Designing an antibody against the repressor SdpR

A lone tryptophan sits in a helix of SdpR, a transcriptional repressor from Coriobacteriales, at a site it shares with phenylalanines, leucines and several charged residues. The binder facing that site is an antibody Fv, with each chain numbered sequentially. All structures and outcomes here are computed, not measured in experiments.

Target sequence: MVGDGFKALSDPTRRRILELLGERDMTAGEIGEHFLQNKATLSHHLEVLREAGLVEAERRGRNVLYRLDTTVLQGLISWFLGLTETEASDEG

Starting design: VH: EVQLVQSGAEVKKPGSSVKVSCKASGGSFSSRSASWVRQAPGQGLEWMGVILYEVDFIDYAQKFQGRVTITADESTSTAYMELSSLRSEDTAVYYCARYPSPSSDDKAVYWGQGTLVTVSS VL: NFMLTQPHSVSESPGKTVTISCTRSSGIKIKFIVQWYQQRPGSAPTTVIYRNNQRASGVPDRFSGSIDSSSNSASLTISGLKTEDEADYYCQSLYILVFQIVFGGGTKLTVL

Backbone model:
Amino acid sequence: MVGDGFKALSDPTRRRILELLGERDMTAGEIGEHFLQNKATLSHHLEVLREAGLVEAERRGRNVLYRLDTTVLQGLISWFLGLTETEASDEG
Amino acid sequence: EVQLVQSGAEVKKPGSSVKVSCKASGGSFSSRSASWVRQAPGQGLEWMGVILYEVDFIDYAQKFQGRVTITADESTSTAYMELSSLRSEDTAVYYCARYPSPSSDDKAVYWGQGTLVTVSS
Amino acid sequence: NFMLTQPHSVSESPGKTVTISCTRSSGIKIKFIVQWYQQRPGSAPTTVIYRNNQRASGVPDRFSGSIDSSSNSASLTISGLKTEDEADYYCQSLYILVFQIVFGGGTKLTVL
Repeated sequence: MVGDGFKALSDPTRRRILELLGERDMTAGEIGEHFLQNKATLSHHLEVLREAGLVEAERRGRNVLYRLDTTVLQGLISWFLGLTETEASDEG
Repeated sequence: EVQLVQSGAEVKKPGSSVKVSCKASGGSFSSRSASWVRQAPGQGLEWMGVILYEVDFIDYAQKFQGRVTITADESTSTAYMELSSLRSEDTAVYYCARYPSPSSDDKAVYWGQGTLVTVSS
Repeated sequence: NFMLTQPHSVSESPGKTVTISCTRSSGIKIKFIVQWYQQRPGSAPTTVIYRNNQRASGVPDRFSGSIDSSSNSASLTISGLKTEDEADYYCQSLYILVFQIVFGGGTKLTVL
């Protein structure tokens, strides 16, 4: 649902996390270096983003690597620009 | 024919606030967003923020975070932008721009005529 | 930081063709979707091209837009240049979030 994606984006910290992941994939530790918030708060934000389908998490040994999932974001972009599903496919 | 009509020019002192309105009128217009963009004399376009009415989403450019407030009244098709703690470098023409909804036949972005805000001592 | 780069100015003679480029910062994961705006002196911007290659209503077919995803670039092409085309042209796109709107620095087109 478009509304669920926008709810996940309503928090400035989550938007900043997505900006960081838009540049490269990062571990939770690497993301945390950009924030003053504690690890529990950061983990909550990452879980909200993952549940919304905006990020993916991949276990790499004892670290978890996060990456941006552009599928949901591209759907929100299509909604914002007034594209149909077919037109959104042609924009790529 | 859809038109975006903005409030008139304003002269402000440093430290004060300004609130600019942008009303959609004419024709059948379906819009789910309003963006605010400013242009200092001789400069390019600078995005300030956006409001999406139907999903209660607001985002601001980081440069203006904490000084700008964008609101909307869907019943009157009017968006508002308020900029506080004004400085001389905030002197600019302020534009609203509105993006179409998915159901709109009109897919082009529409621009208001601009509102000159002059900040001087 | 996400940036859209345009040439500062271009010029060409009436009747000729000009292309204005808009290049996005590398490494951006979302699709490159661009709007083009024309701004004449003392006037508000108006949309000439939306969503890469769609002409806004009333825009002559001598205006066209294209995108090259492999080079992160978009182009506005104006053929059959007329003196009335003399204006500033801005590209506009989105960053990571659908609503972080970014403008290019603008290109002054002079028709000599």

At the start, the heavy-chain loop CDR-H2 lies against target Phe6, Leu9, Trp79 and Phe80, while the light-chain loop CDR-L3 reaches from target Arg15 and Glu19 to Ile77 and Phe80. Each variant is made from, and compared with, the working design, meaning the best one so far.

Good or bad for predicted binding: heavy-chain phenylalanine 57 to tryptophan, in CDR-H2?

Result: Bad, by a large margin. Heavy-chain Phe57 rests against target Phe6, Leu9 and Ser10, and with tryptophan the antibody cannot be placed reliably. The larger double ring probably does not fit against this helix. Phenylalanine stays.

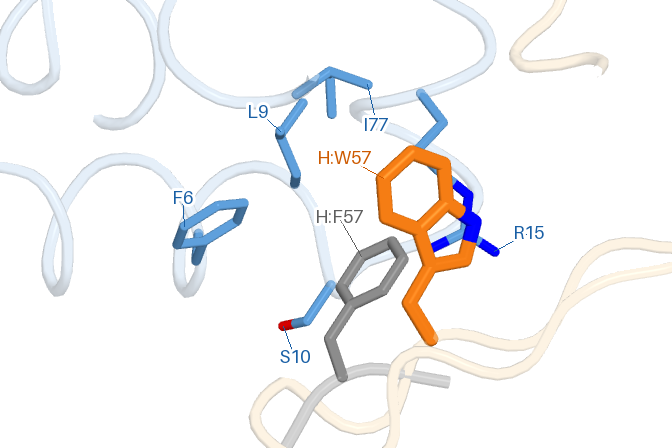
Heavy-chain phenylalanine 57 to tryptophan, with the old side chain gray, the new one orange, and target residues including Phe6, Leu9 and Ser10 blue. Each close-up shows one of several predicted models, with close polar atoms joined by dashes; the text counts only contacts that most of the models share.

Is it correct that combining heavy-chain arginine 32 to asparagine, heavy-chain serine 33 to glycine and light-chain isoleucine 101 to tryptophan outperforms the working design?

Result: Incorrect; predicted binding is on par, and the edits are dropped. In CDR-H1, Asn32 only grazes target Trp79, where arginine made fuller contact, and Gly33 loses a faint contact with target Phe80. Light-chain Trp101 meets that same Phe80, as isoleucine did. Gains and losses elsewhere may cancel, but the individual effects cannot be separated.

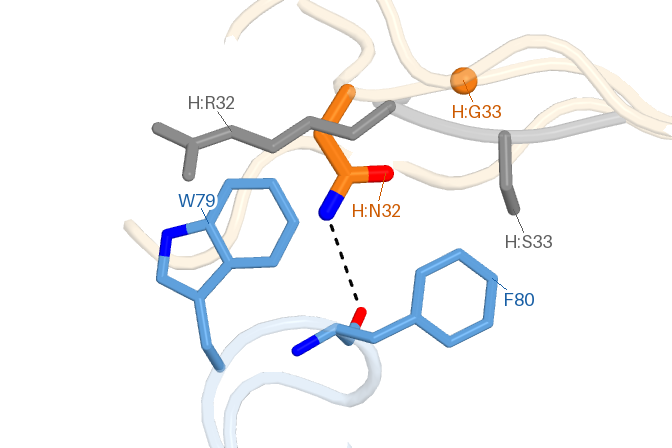
Heavy-chain arginine 32 to asparagine and serine 33 to glycine, with target Trp79 and Phe80.

Does light-chain phenylalanine 99 to valine, in CDR-L3, compromise predicted binding?

Result: Yes, severely, so it is discarded. Light-chain Phe99 contacts target Phe6, whereas the valine variant yields no trustworthy complex. Valine is also hydrophobic, but presumably too short to fill the space the ring occupies.

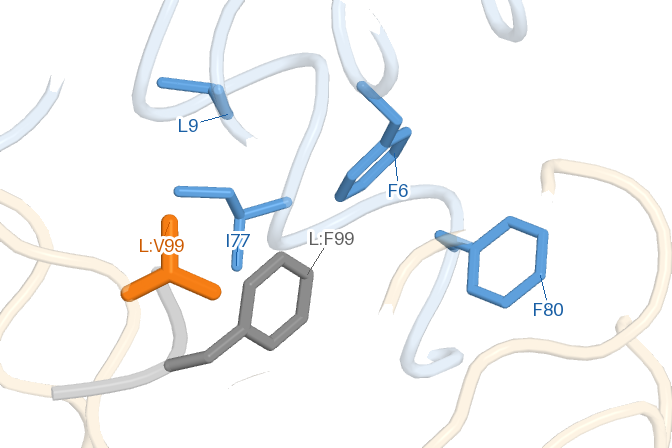
Light-chain phenylalanine 99 to valine, with target Phe6, Leu9, Ile77 and Phe80.

Would you call heavy-chain phenylalanine 57 to isoleucine a gain or a loss?

Result: Seemingly a loss in predicted binding, so phenylalanine remains. Isoleucine still reaches target Leu9 but gives up Phe6 and Ser10. The antibody shifts, and heavy-chain Leu52 also loses target Phe6. A branched side chain apparently covers this surface less well than a flat ring.

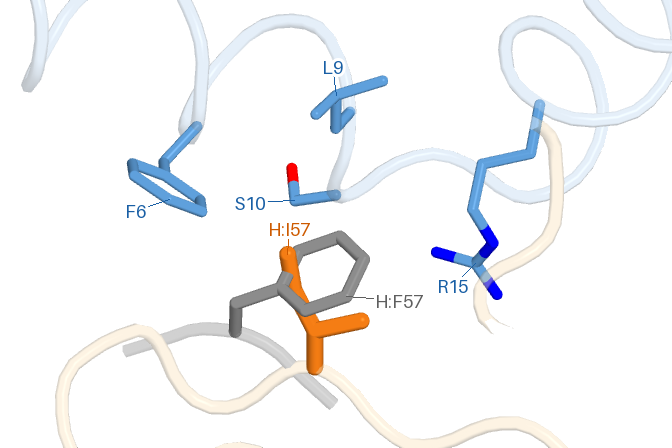
Heavy-chain phenylalanine 57 to isoleucine, with target Phe6, Leu9, Ser10 and Arg15.

Good or bad for predicted binding: light-chain leucine 94 to glutamate, in CDR-L3?

Result: Very bad, and the edit is rejected. Light-chain Leu94 nestles against target Ile77 and Phe80; with glutamate, no dependable arrangement emerges. The likely cost is burying a negative charge among nonpolar side chains that cannot replace the water around it.

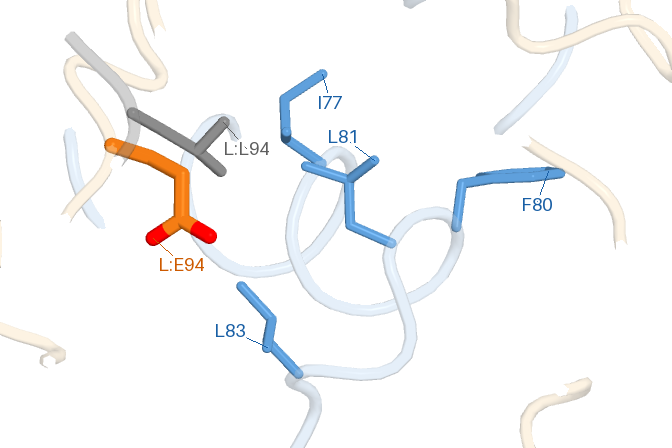
Light-chain leucine 94 to glutamate, with target Ile77, Phe80, Leu81 and Leu83.

Is it correct that a variant with heavy-chain arginine 32 to threonine, light-chain valine 98 to arginine and light-chain glutamine 100 to aspartate beats the working design?

Result: Incorrect; it is predicted to underperform badly and is set aside. Beforehand, heavy-chain Arg32 contacts target Trp79, light-chain Val98 contacts target Phe6, Leu76 and Ile77, and light-chain Gln100 hydrogen-bonds to target Glu19. Afterward, the antibody's position is uncertain. Arginine may crowd the nonpolar patch and aspartate may repel target Glu19, but no single edit can be blamed.

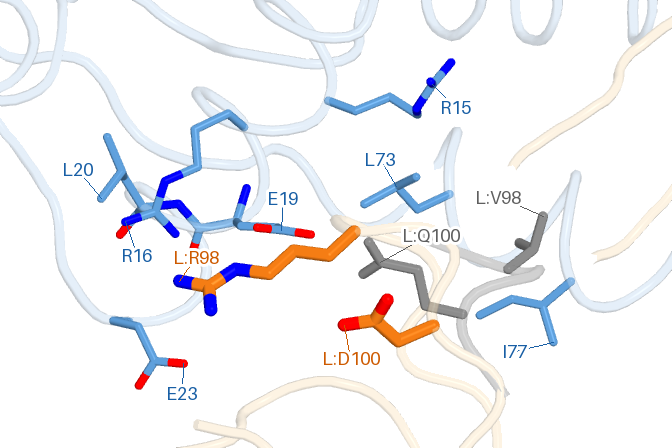
Light-chain valine 98 to arginine and glutamine 100 to aspartate, overlaid on the earlier pose, with target residues including Arg15, Glu19 and Ile77.

Does heavy-chain serine 104 to aspartate, in CDR-H3, compromise predicted binding?

Result: No, it is an improvement, and this variant becomes the working design. Neither side chain touches the target consistently. Elsewhere, heavy-chain Phe57 loses target Phe6 and light-chain Ile96 loses target Leu18. The contacts do not explain the gain.

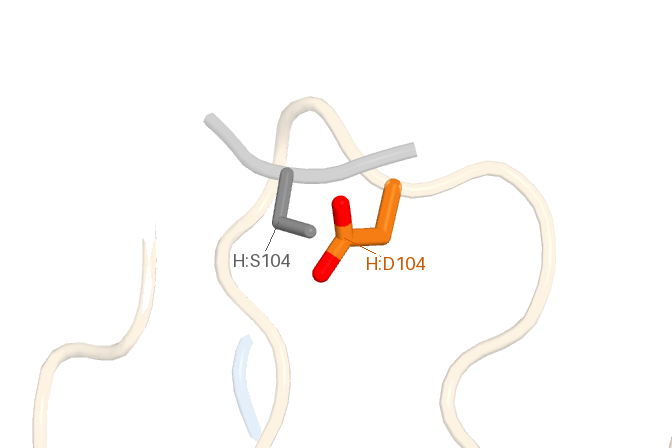
Heavy-chain serine 104 to aspartate, with no target residue near enough to draw.

With heavy-chain Asp104 in place, would you judge light-chain phenylalanine 99 to valine a gain or a loss?

Result: A large predicted loss, so it is again discarded. Light-chain Phe99 now lies against target Leu9 and Arg15, yet valine once more leaves the complex poorly defined. The ring's bulk seems to matter even when its neighbors change.

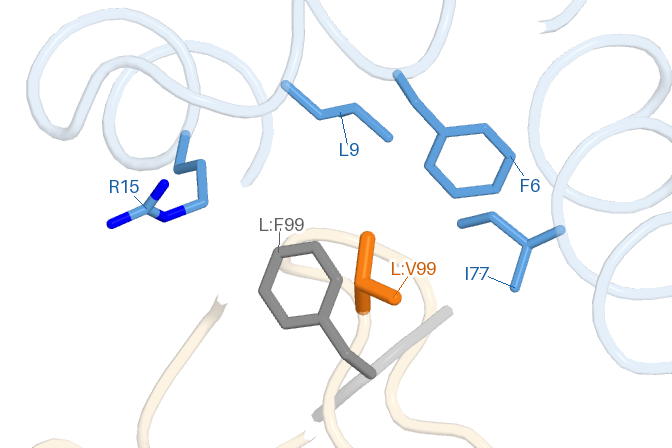
Light-chain phenylalanine 99 to valine, with target Phe6, Leu9, Arg15 and Ile77.

Good or bad for predicted binding: heavy-chain valine 55 to leucine, heavy-chain phenylalanine 57 to glutamate and light-chain leucine 97 to glutamate, together?

Result: Very bad; none is kept. In the working design, heavy-chain Val55 meets target Phe6 and Trp79, heavy-chain Phe57 meets target Leu9, Ser10 and Arg15, and light-chain Leu97 meets target Arg15 and Leu18. The variant finds no convincing fit. Glutamate could pair with target Arg15, but the lost hydrophobic surface plausibly matters more. Each edit's share is unknown.

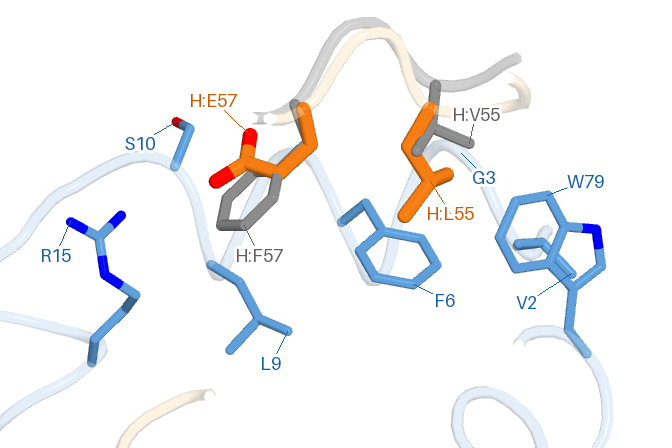
Heavy-chain valine 55 to leucine and phenylalanine 57 to glutamate, overlaid on the earlier pose, with target residues including Phe6, Arg15 and Trp79.

Is it correct that light-chain isoleucine 101 to leucine, in CDR-L3, outperforms the working design?

Result: Incorrect; it is predicted to underperform, so isoleucine stays. Both side chains merely brush target Phe80, which does not explain the difference. The cost may arise farther away, where light-chain Lys29 loses its salt bridge to target Asp25 and its contact with target Leu68.

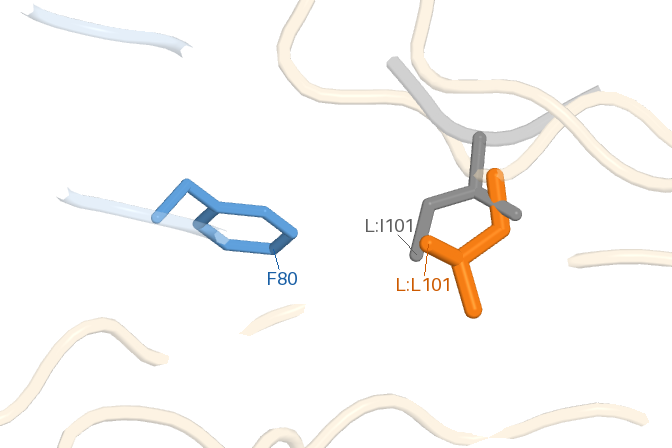
Light-chain isoleucine 101 to leucine beside target Phe80, with the old binder overlaid on the new pose.

Does heavy-chain phenylalanine 57 to leucine compromise predicted binding?

Result: Yes, greatly, and the working design stands. The ring spans target Leu9, Ser10 and Arg15, while the leucine variant cannot be positioned with any assurance. Together with tryptophan and isoleucine, this suggests that the position needs phenylalanine's size and shape as well as its hydrophobicity.

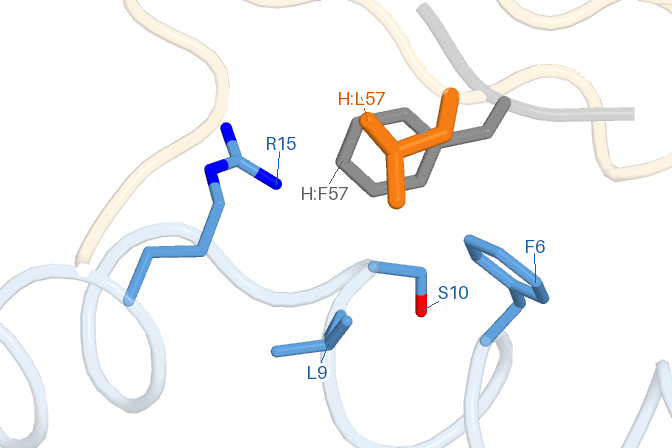
Heavy-chain phenylalanine 57 to leucine, with target Phe6, Leu9, Ser10 and Arg15.

In your view, is heavy-chain arginine 32 to leucine a gain or a loss?

Result: Seemingly neither; predicted binding is a wash, and arginine is retained. Heavy-chain Arg32 leans on target Trp79 and hydrogen-bonds to its backbone, whereas leucine makes no lasting contact. The antibody shifts, and new contacts, including heavy-chain Phe57 with target Phe6, may compensate.

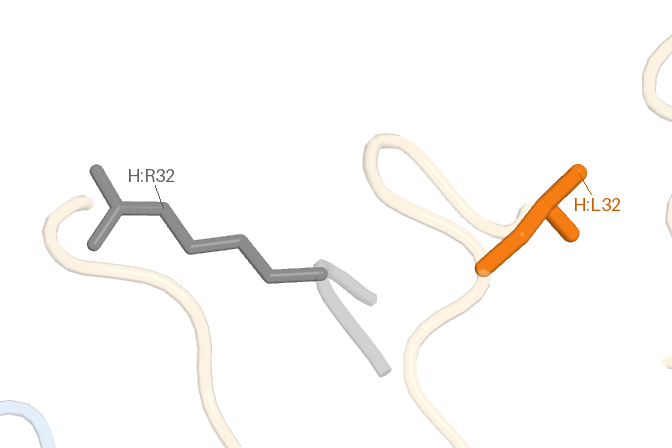
Heavy-chain arginine 32 to leucine, with the old binder overlaid on the new pose and no target residue near enough to draw.

Good or bad for predicted binding: light-chain valine 98 to threonine, in CDR-L3?

Result: Good, by a large margin, and the edit joins the working design. Valine sits among target Phe6, Leu76, Ile77 and Phe80. Threonine instead lies against target Glu19, and its backbone hydrogen-bonds to target Arg15. It is close to valine in size but carries a hydroxyl, which probably favors a loop arrangement with this position in more polar surroundings.

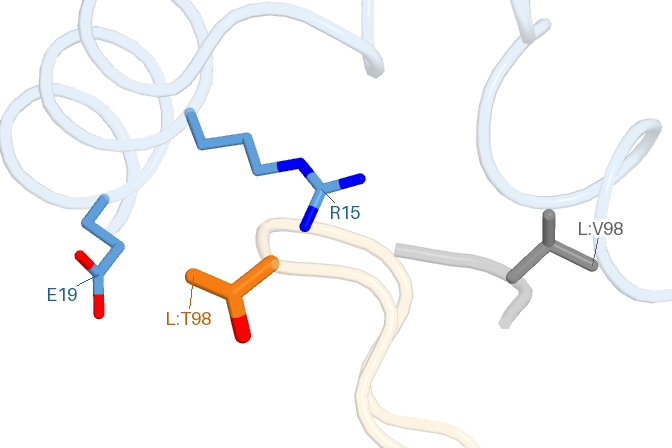
Light-chain valine 98 to threonine beside target Arg15 and Glu19, with the old binder overlaid on the new pose.

Is it correct that the light-chain CDR-L1 edits isoleucine 28 to threonine, lysine 29 to arginine and phenylalanine 32 to leucine together outperform the working design?

Result: Correct; predicted binding improves, and all are carried forward. Light-chain Arg29 keeps lysine's hydrogen bond to the target Leu21 backbone and its contact with target Gly22, and adds a salt bridge to target Asp25. Light-chain positions 28 and 32 have no persistent target contact before or after. Arginine's broad charged group suits aspartate, so the bridge may contribute, although no variant isolates it.

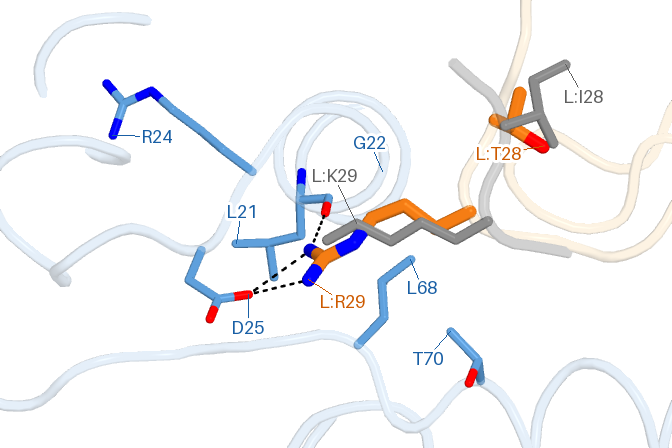
Light-chain lysine 29 to arginine and isoleucine 28 to threonine, with target residues including Leu21, Gly22 and Asp25.

Does heavy-chain leucine 52 to phenylalanine, in CDR-H2, compromise predicted binding?

Result: Yes, severely, so leucine stays. Heavy-chain Leu52 fits among target Phe6, Trp79 and Phe80, but phenylalanine keeps only Trp79. Heavy-chain Arg32 and Glu54 also lose hydrogen bonds to target Trp79 and Thr86, respectively. The ring is probably too bulky for this aromatic cluster.

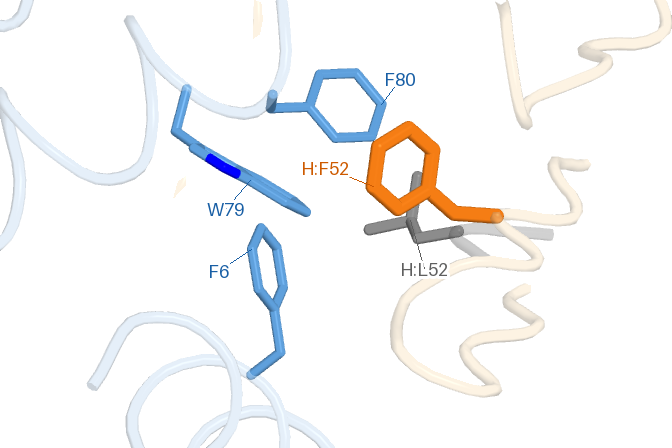
Heavy-chain leucine 52 to phenylalanine, with target Phe6, Trp79 and Phe80.

The best design overall carries heavy-chain Asp104 and light-chain Thr28, Arg29, Leu32 and Thr98. It is predicted to bind far better than the start, and its interface is modelled with confidence.

Final design: VH: EVQLVQSGAEVKKPGSSVKVSCKASGGSFSSRSASWVRQAPGQGLEWMGVILYEVDFIDYAQKFQGRVTITADESTSTAYMELSSLRSEDTAVYYCARYPSPSDDDKAVYWGQGTLVTVSS VL: NFMLTQPHSVSESPGKTVTISCTRSSGTRIKLIVQWYQQRPGSAPTTVIYRNNQRASGVPDRFSGSIDSSSNSASLTISGLKTEDEADYYCQSLYILTFQIVFGGGTKLTVL

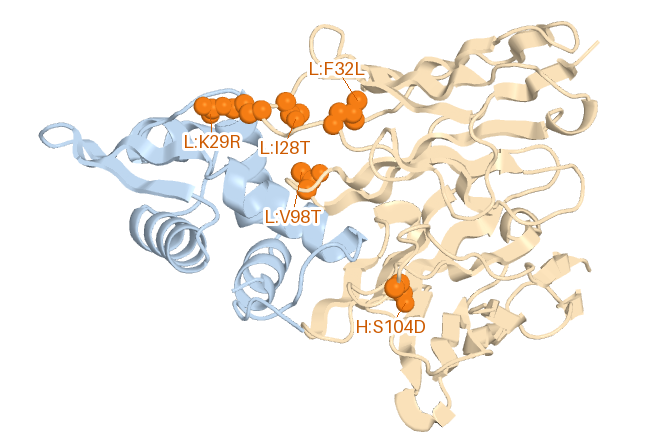
The whole final complex, with the target pale blue, the binder pale orange and the side chains that differ from the start as orange spheres.

Against SdpR, the predictions favor closely fitted hydrophobic side chains over target Phe6, Trp79 and Phe80: leucine at heavy-chain 52 and light-chain 94, and phenylalanine at heavy-chain 57 and light-chain 99. Around that core they favor polar partners, most clearly a small threonine at light-chain 98 beside target Arg15 and Glu19. Arginine at light-chain 29, facing target Asp25, is supported only as part of a combination, and aspartate at heavy-chain 104 helps for reasons the contacts leave open. Heavy-chain 32 appears more tolerant of change.

The predictions argue against enlarging heavy-chain 52 or 57, replacing either core phenylalanine with a smaller aliphatic residue, putting leucine at light-chain 101, or introducing charge where the binder meets the target's nonpolar surface.